Target: a class I SAM-dependent methyltransferase from unclassified Fibrobacter.

Target sequence: MDNAFDVVVIANALHIIPEPSKALAEIRRVLKDDGILIAPNFIFPADGKRNLWQKLLSLVGVRFAHEWTEDEYKSFLKGNGWTITENCVIKVRIDLAYVECRK

Starting minibinder sequence: MKKKKLIIVPASPKKDNVYEIEANFDKKGKYKKVLKDGSLVLKFGDVEITINLEKGEVLVIDEDGDYKVKKREIN

All structures and binding effects described here are predicted by computation, and none has been measured.

## Design 1

In the starting binder, the first parent, Glu20 rests on target Phe5, while Leu53 touches target Leu96 and makes a backbone hydrogen bond to Asn12. What do p.Glu20Leu and p.Leu53His do together?

Prediction: The effect is neutral, so neither change is kept. Leu20 still meets Phe5, but His53 only grazes target Ala11, Asn12 and Phe42. The original contacts of Leu53 may contribute little, although the changes could offset each other.

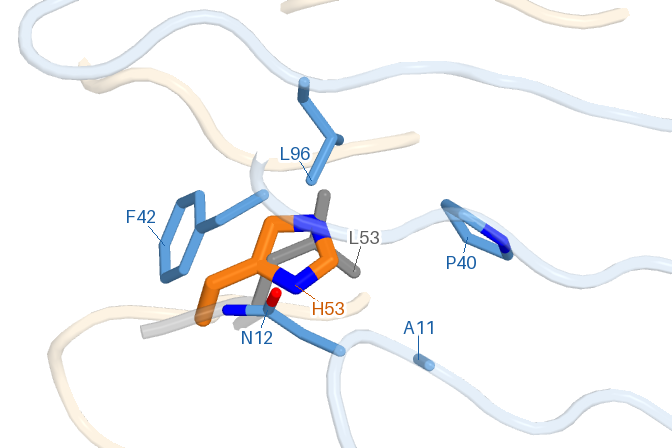
The change p.Leu53His, with the old side chain gray, the new one orange, and target residues including Asn12, Phe42 and Leu96 blue. Here and below, any dashes link polar atoms that lie close in one sampled model; the text goes by what most predictions agree on, which may be fewer bonds.

## Design 2

Leu6, on the binder's first strand, lies against target Val7. How does p.Leu6Lys affect binding?

Prediction: The predicted effect is negative, and the parent stays. Lys6 cannot be placed reliably, so its contacts are unknown. A charged side chain plausibly makes a poor partner for nonpolar valine.

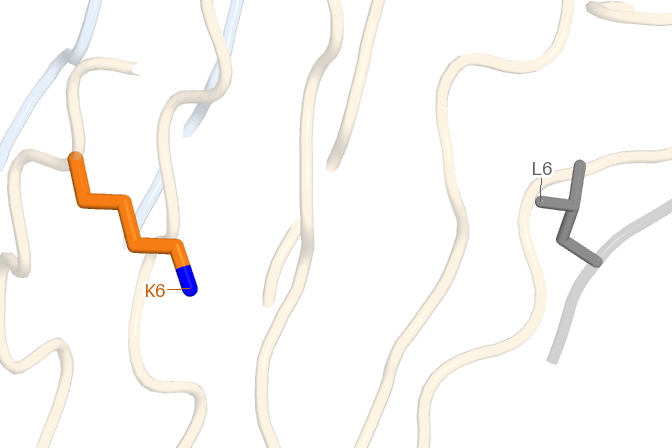
The change p.Leu6Lys, with the parent overlaid on the new pose and no target residue near enough to draw.

## Design 3

Gly29 sits in a binder loop without a consistent target contact. What follows from p.Gly29Val?

Prediction: A large positive effect makes this the new parent. Val29 only brushes target Ile38, Tyr98 and Glu100. Nearby, binder Lys27 gains a salt bridge and hydrogen bond with target Asp34, and binder Lys32 replaces Lys33 against target Tyr98. Binder Tyr31 and Lys33 lose polar links to target Glu100 and Glu86, respectively. Valine is less flexible than glycine and may settle the loop in a shape that positions its neighbors better.

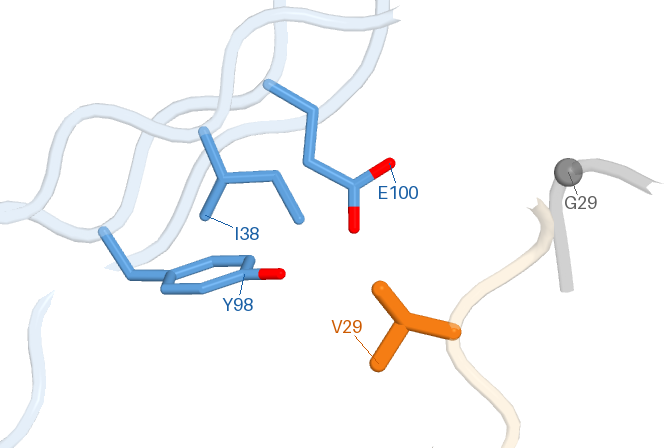
The change p.Gly29Val near target Ile38, Tyr98 and Glu100, with the previous parent overlaid on the new pose.

## Design 4

Binder Val29 skims target Ile38, Tyr98 and Glu100, while third-strand Lys32 touches Tyr98 and forms a salt bridge with target Glu86. What happens with p.Val29Ile and p.Lys32Tyr?

Prediction: Modelled binding is about the same, and both changes are dropped. Ile29 remains in light contact with Tyr98 and Glu100. Tyr32 hydrogen-bonds to Glu86 and leans on target Ile90 and Tyr98, perhaps compensating for the salt bridge and for binder Leu42 losing target Ile38 and Tyr98.

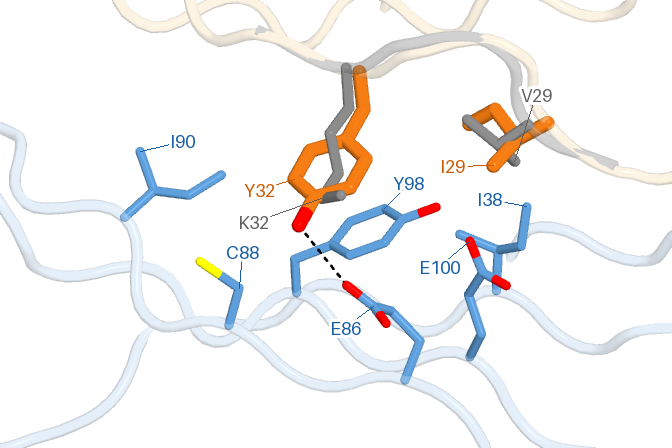
The changes p.Lys32Tyr and p.Val29Ile beside target Ile38, Glu86, Ile90, Tyr98 and Glu100.

## Design 5

Ser12, on the binder's first strand, just reaches Ile16 in a target helix. What is the effect of p.Ser12Met?

Prediction: It is neutral, so serine stays. Despite its longer, nonpolar side chain, Met12 makes equally marginal contact and probably buries little extra surface.

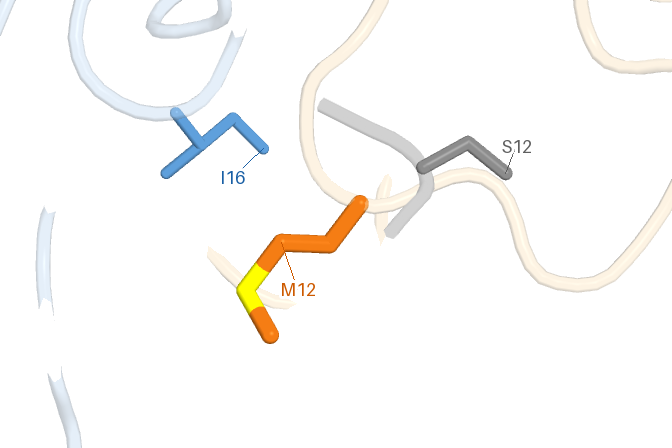
The change p.Ser12Met beside target Ile16.

## Design 6

First-strand Lys4 of the binder touches Asp6 in a target loop. How does p.Lys4Arg fare?

Prediction: No clear effect emerges, and the parent stands. Arg4 keeps the contact and adds a salt bridge with Asp6. Competition from water may leave that charge pair with little net value.

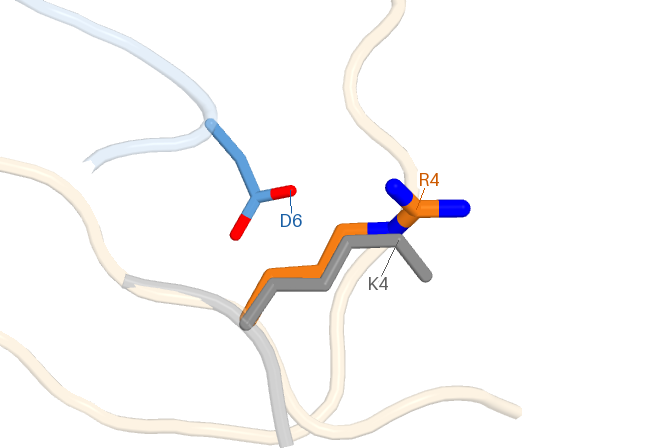
The change p.Lys4Arg beside target Asp6.

## Design 7

Binder Lys5 lies on target Phe5 and pairs its backbone with target Asp6 and Val7. Asp16, on the binder's second strand, has no stable target contact. What do p.Lys5Ile and p.Asp16Leu do?

Prediction: The effect is strongly positive, and both changes join p.Gly29Val in the new parent. Ile5 sits against Val7, while Leu16 lightly touches target Ala13 and Ile17. The strand pairing shifts by a residue: binder Lys4 takes over the former role of Lys5, and Leu6 that of Ile7.

Side chains alternate sides along a strand, so this shift gives them different partners. Isoleucine may favor the new alignment by matching nonpolar Val7, but this design cannot divide the credit between its changes.

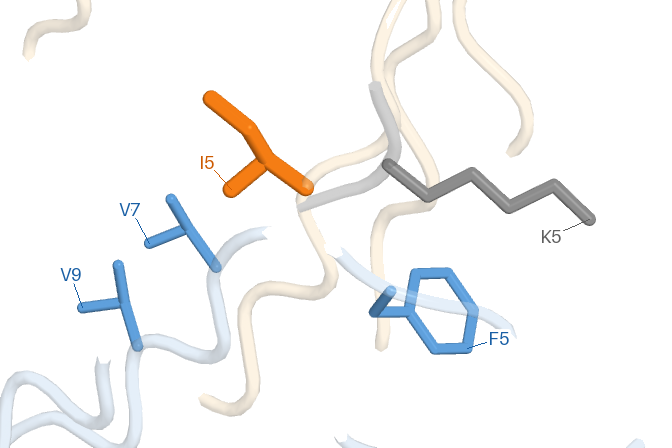
The change p.Lys5Ile near target Phe5, Val7 and Val9, with the previous parent overlaid on the new pose.

## Design 8

First-strand Ile7 of the binder now rests on target Val9. What follows from p.Ile7Trp?

Prediction: The change has a large negative effect and is discarded. Trp7 still meets Val9, but binder Leu42 loses that residue, and binder Pro10 loses target Ile16. Binder Lys27 moves from target Ile36 to Asp6 and Val7. The bulky ring probably crowds a closely fitted region.

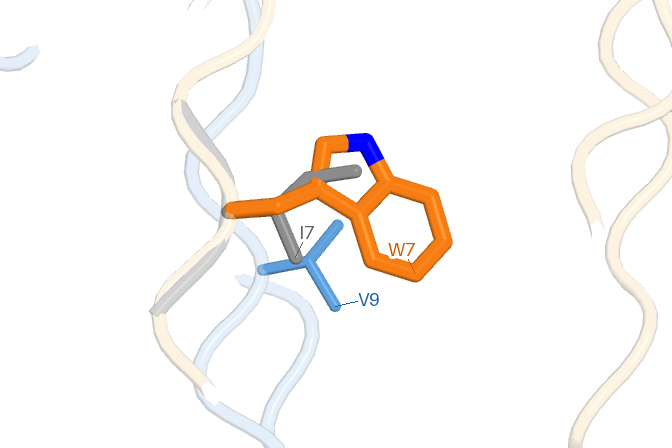
The change p.Ile7Trp beside target Val9.

## Design 9

Binder Leu6 contacts target Phe5 and Val8, with backbone bonds to Val7 and Val9. Val34, on the binder's third strand, touches target Ile90 and Val92. How do p.Leu6Tyr and p.Val34Arg fare?

Prediction: Together they are neutral, and neither is retained. Tyr6 preserves the leucine's contacts, suggesting room for a ring. Arg34 keeps the valine's partners, reaches target Leu96 and hydrogen-bonds to the target backbone at Ile90, Val92 and Ile94. These additions bring no evident net benefit.

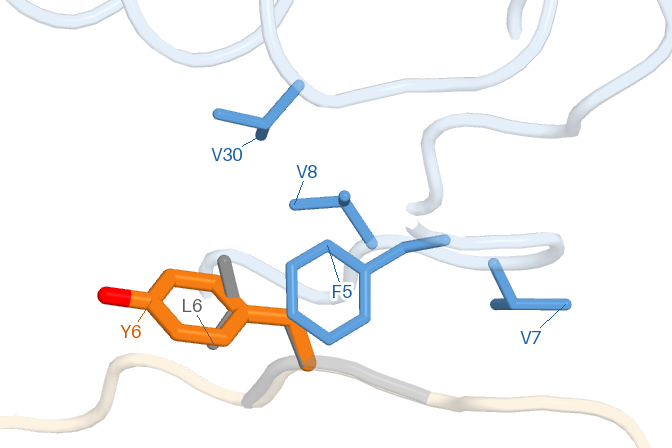
The change p.Leu6Tyr among target Phe5, Val7, Val8 and Val30.

## Design 10

Binder Lys4 now lies on target Phe5 and pairs with the backbone of target Asp6 and Val7. What does p.Lys4Gln do?

Prediction: Expected binding holds steady, and lysine stays. Gln4 reproduces these interactions, which suggests that they do not need a positive charge.

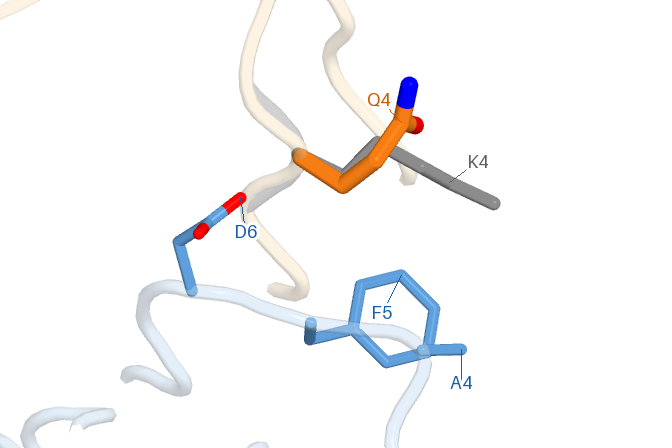
The change p.Lys4Gln beside target Ala4, Phe5 and Asp6.

## Design 11

Binder Ile5 presses against target Val7 in the paired strands. What is the effect of p.Ile5Gly?

Prediction: It is negative, so isoleucine remains. Gly5 hardly reaches target Phe5 and Val7, and binder Lys27 shifts from target Ile36 toward Asp6. Removing the side chain likely sacrifices hydrophobic packing and loosens the strand.

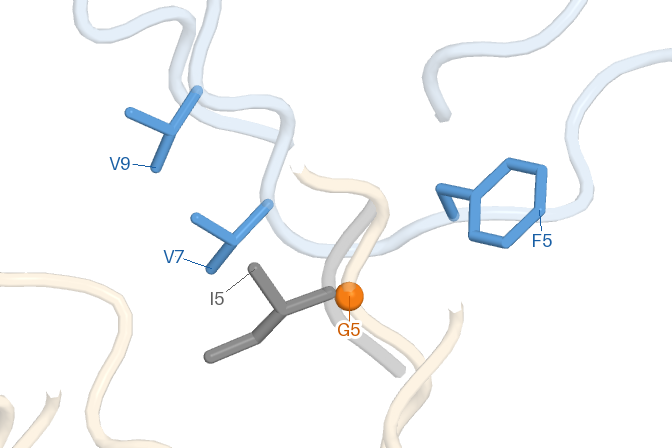
The change p.Ile5Gly near target Phe5, Val7 and Val9.

## Design 12

Binder Ser12 grazes target Ile16, and binder Lys32 leans on target Tyr98. What happens with p.Ser12Tyr and p.Lys32Ala?

Prediction: The outcome is neutral, leaving the parent in place. Tyr12 only skims target Asn12, His15 and Ile16. Ala32 still meets Tyr98, so a long, charged side chain seems dispensable there.

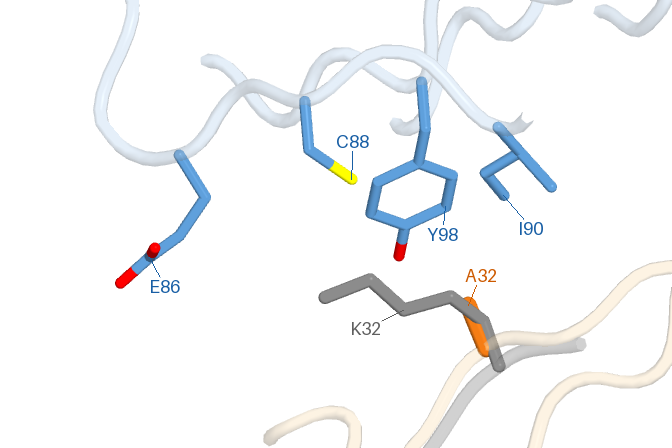
The change p.Lys32Ala near target Glu86, Cys88, Ile90 and Tyr98.

## Design 13

Binder Val34 sits against target Ile90 and Val92. How does p.Val34Ile affect binding?

Prediction: The computed effect is negligible, and valine stays. Ile34 touches the same nonpolar residues, and its extra carbon apparently adds little.

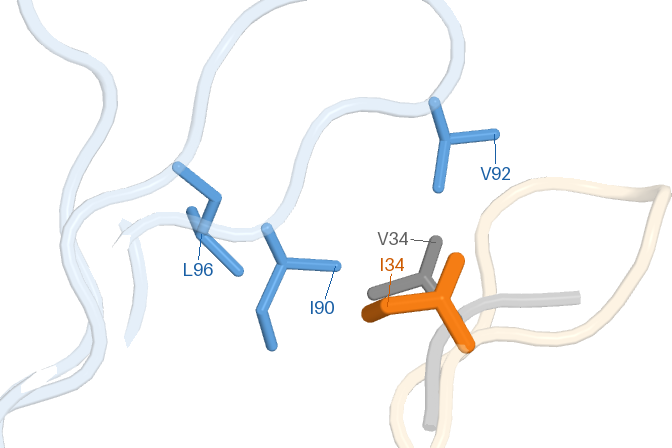
The change p.Val34Ile beside target Ile90, Val92 and Leu96.

## Design 14

In the binder's paired strand, Leu6 contacts target Phe5 and Val8, while Pro10 meets target Asn12, Ala13 and Ile16. What do p.Leu6Ile and p.Pro10Lys do?

Prediction: Their combined effect is neutral, and neither goes forward. Ile6 preserves both packing and backbone pairing, as suits a similar hydrophobic residue. Lys10 loses Ala13, but binder Leu16 settles against target Ala13 and Ile16, possibly compensating.

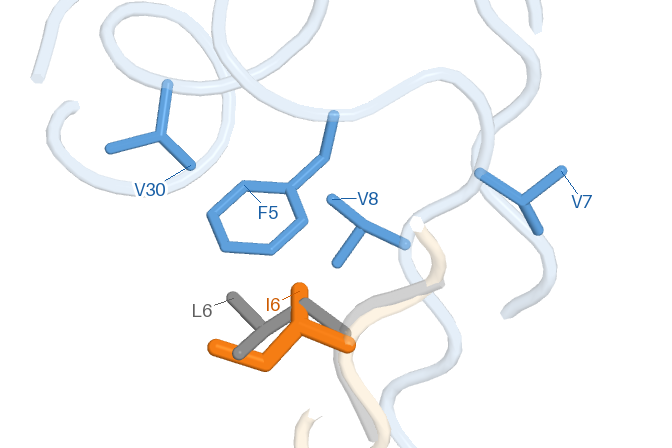
The change p.Leu6Ile among target Phe5, Val7, Val8 and Val30.

## Design 15

Binder Ile8 pairs with the backbone of target Val9 and Ala11, and its side chain touches target Ile10 and Ile27. What follows from p.Ile8Gln?

Prediction: Modelled binding scarcely moves, so the parent is retained. Gln8 loses the side-chain packing but keeps the backbone bonds, which may be the main contribution of this position.

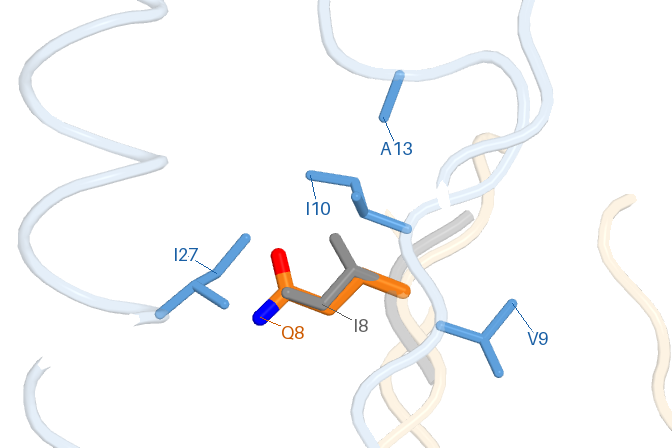
The change p.Ile8Gln near target Val9, Ile10, Ala13 and Ile27.

## Design 16

Binder Ile5 rests on target Val7, while Asn17, on the binder's second strand, has no regular target partner. How do p.Ile5Leu and p.Asn17Ser fare?

Prediction: The pair is neutral and is set aside. Leu5 keeps the Val7 contact, and Ser17 finds no lasting partner. Either branched hydrophobic residue appears to serve at position 5.

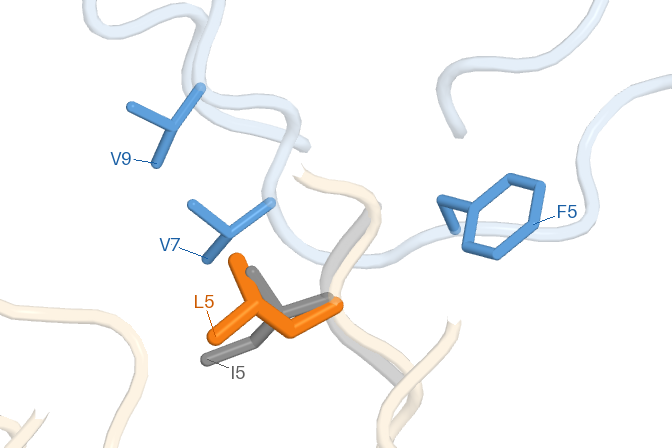
The change p.Ile5Leu near target Phe5, Val7 and Val9.

## Design 17

On the binder's first strand, Lys3 touches target Asp6, and Ile8 meets target Ile10 and Ile27. What happens with p.Lys3Gly and p.Ile8Tyr?

Prediction: There is no appreciable effect, and the parent stays. Gly3 nearly loses Asp6. Tyr8 retains the packing and backbone bonds and also reaches target Val8, consistent with a position that accepts varied side chains.

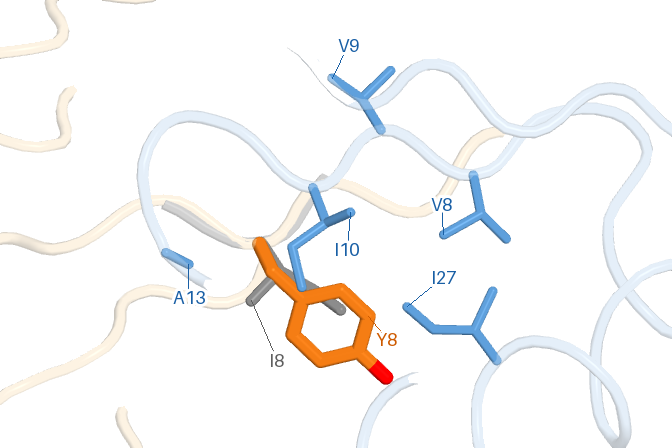
The change p.Ile8Tyr among target Val8, Val9, Ile10, Ala13 and Ile27.

## Design 18

Binder Lys32 touches target Tyr98, and Leu42, on the binder's fourth strand, lies against target Val9, Ile38 and Tyr98. What do p.Lys32Arg and p.Leu42Arg do?

Prediction: The effect is strongly negative, and both changes are discarded. Arg32 keeps Tyr98 and forms salt bridges with target Glu86 and Glu100. Arg42 also pairs with Glu100 and hydrogen-bonds to Tyr98, but the leucine's hydrophobic packing is gone. Since position 32 tolerates other replacements, that loss is the likelier cause, although neither change is tested alone.

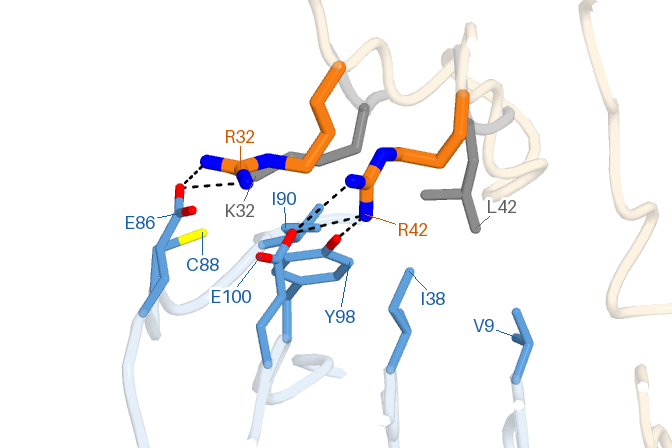
The changes p.Leu42Arg and p.Lys32Arg near target Val9, Ile38, Glu86, Tyr98 and Glu100.

## Design 19

In the current alignment, binder Lys4 rests on target Phe5 and bonds to the backbone of target Asp6 and Val7. What does p.Lys4Arg do in this setting?

Prediction: Its effect is neutral, and lysine is kept. Arg4 makes the same contacts, again suggesting that the backbone matters more here than the choice of long polar side chain.

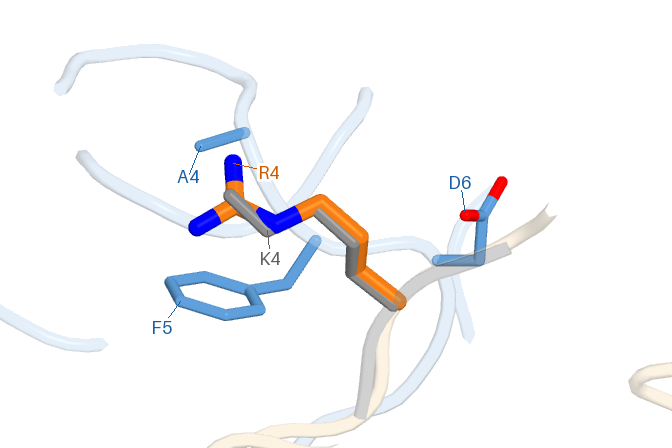
The change p.Lys4Arg beside target Ala4, Phe5 and Asp6.

## What the predictions favor

The best overall is Design 7, which carries p.Lys5Ile, p.Asp16Leu and p.Gly29Val. It has a confidently modelled interface and is predicted to bind far better than the start.

Final sequence: MKKKILIIVPASPKKLNVYEIEANFDKKVKYKKVLKDGSLVLKFGDVEITINLEKGEVLVIDEDGDYKVKKREIN

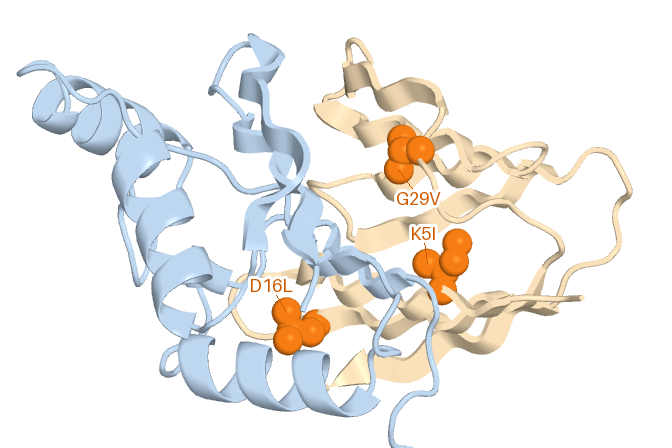
The final complex, with the target pale blue, the binder pale orange and side chains that differ from the start as orange spheres.

The predictions favor a binder that extends the target's sheet, with the backbone of binder positions 4, 6 and 8 paired along target Asp6 to Ala11. Position 4 accepts several long polar side chains, position 6 suits aliphatic or aromatic ones, and position 8 tolerates both glutamine and tyrosine.

The target patch of Val7, Val9, Ile38 and Tyr98 appears to need well-fitted hydrophobic partners: isoleucine or leucine at binder position 5, together with Ile7, Leu42 and Phe44, the last of which is never varied. Valine is strongly preferred to glycine at binder loop position 29, probably for reasons of shape. The separate value of binder Leu16 remains unresolved.

The predictions argue against glycine at binder position 5, tryptophan at 7, lysine at 6 in the starting alignment, and arginines at 32 and 42 together. Extra salt bridges or hydrogen bonds at positions 4, 32 and 34 show no clear benefit, so strand pairing and snug nonpolar packing come first.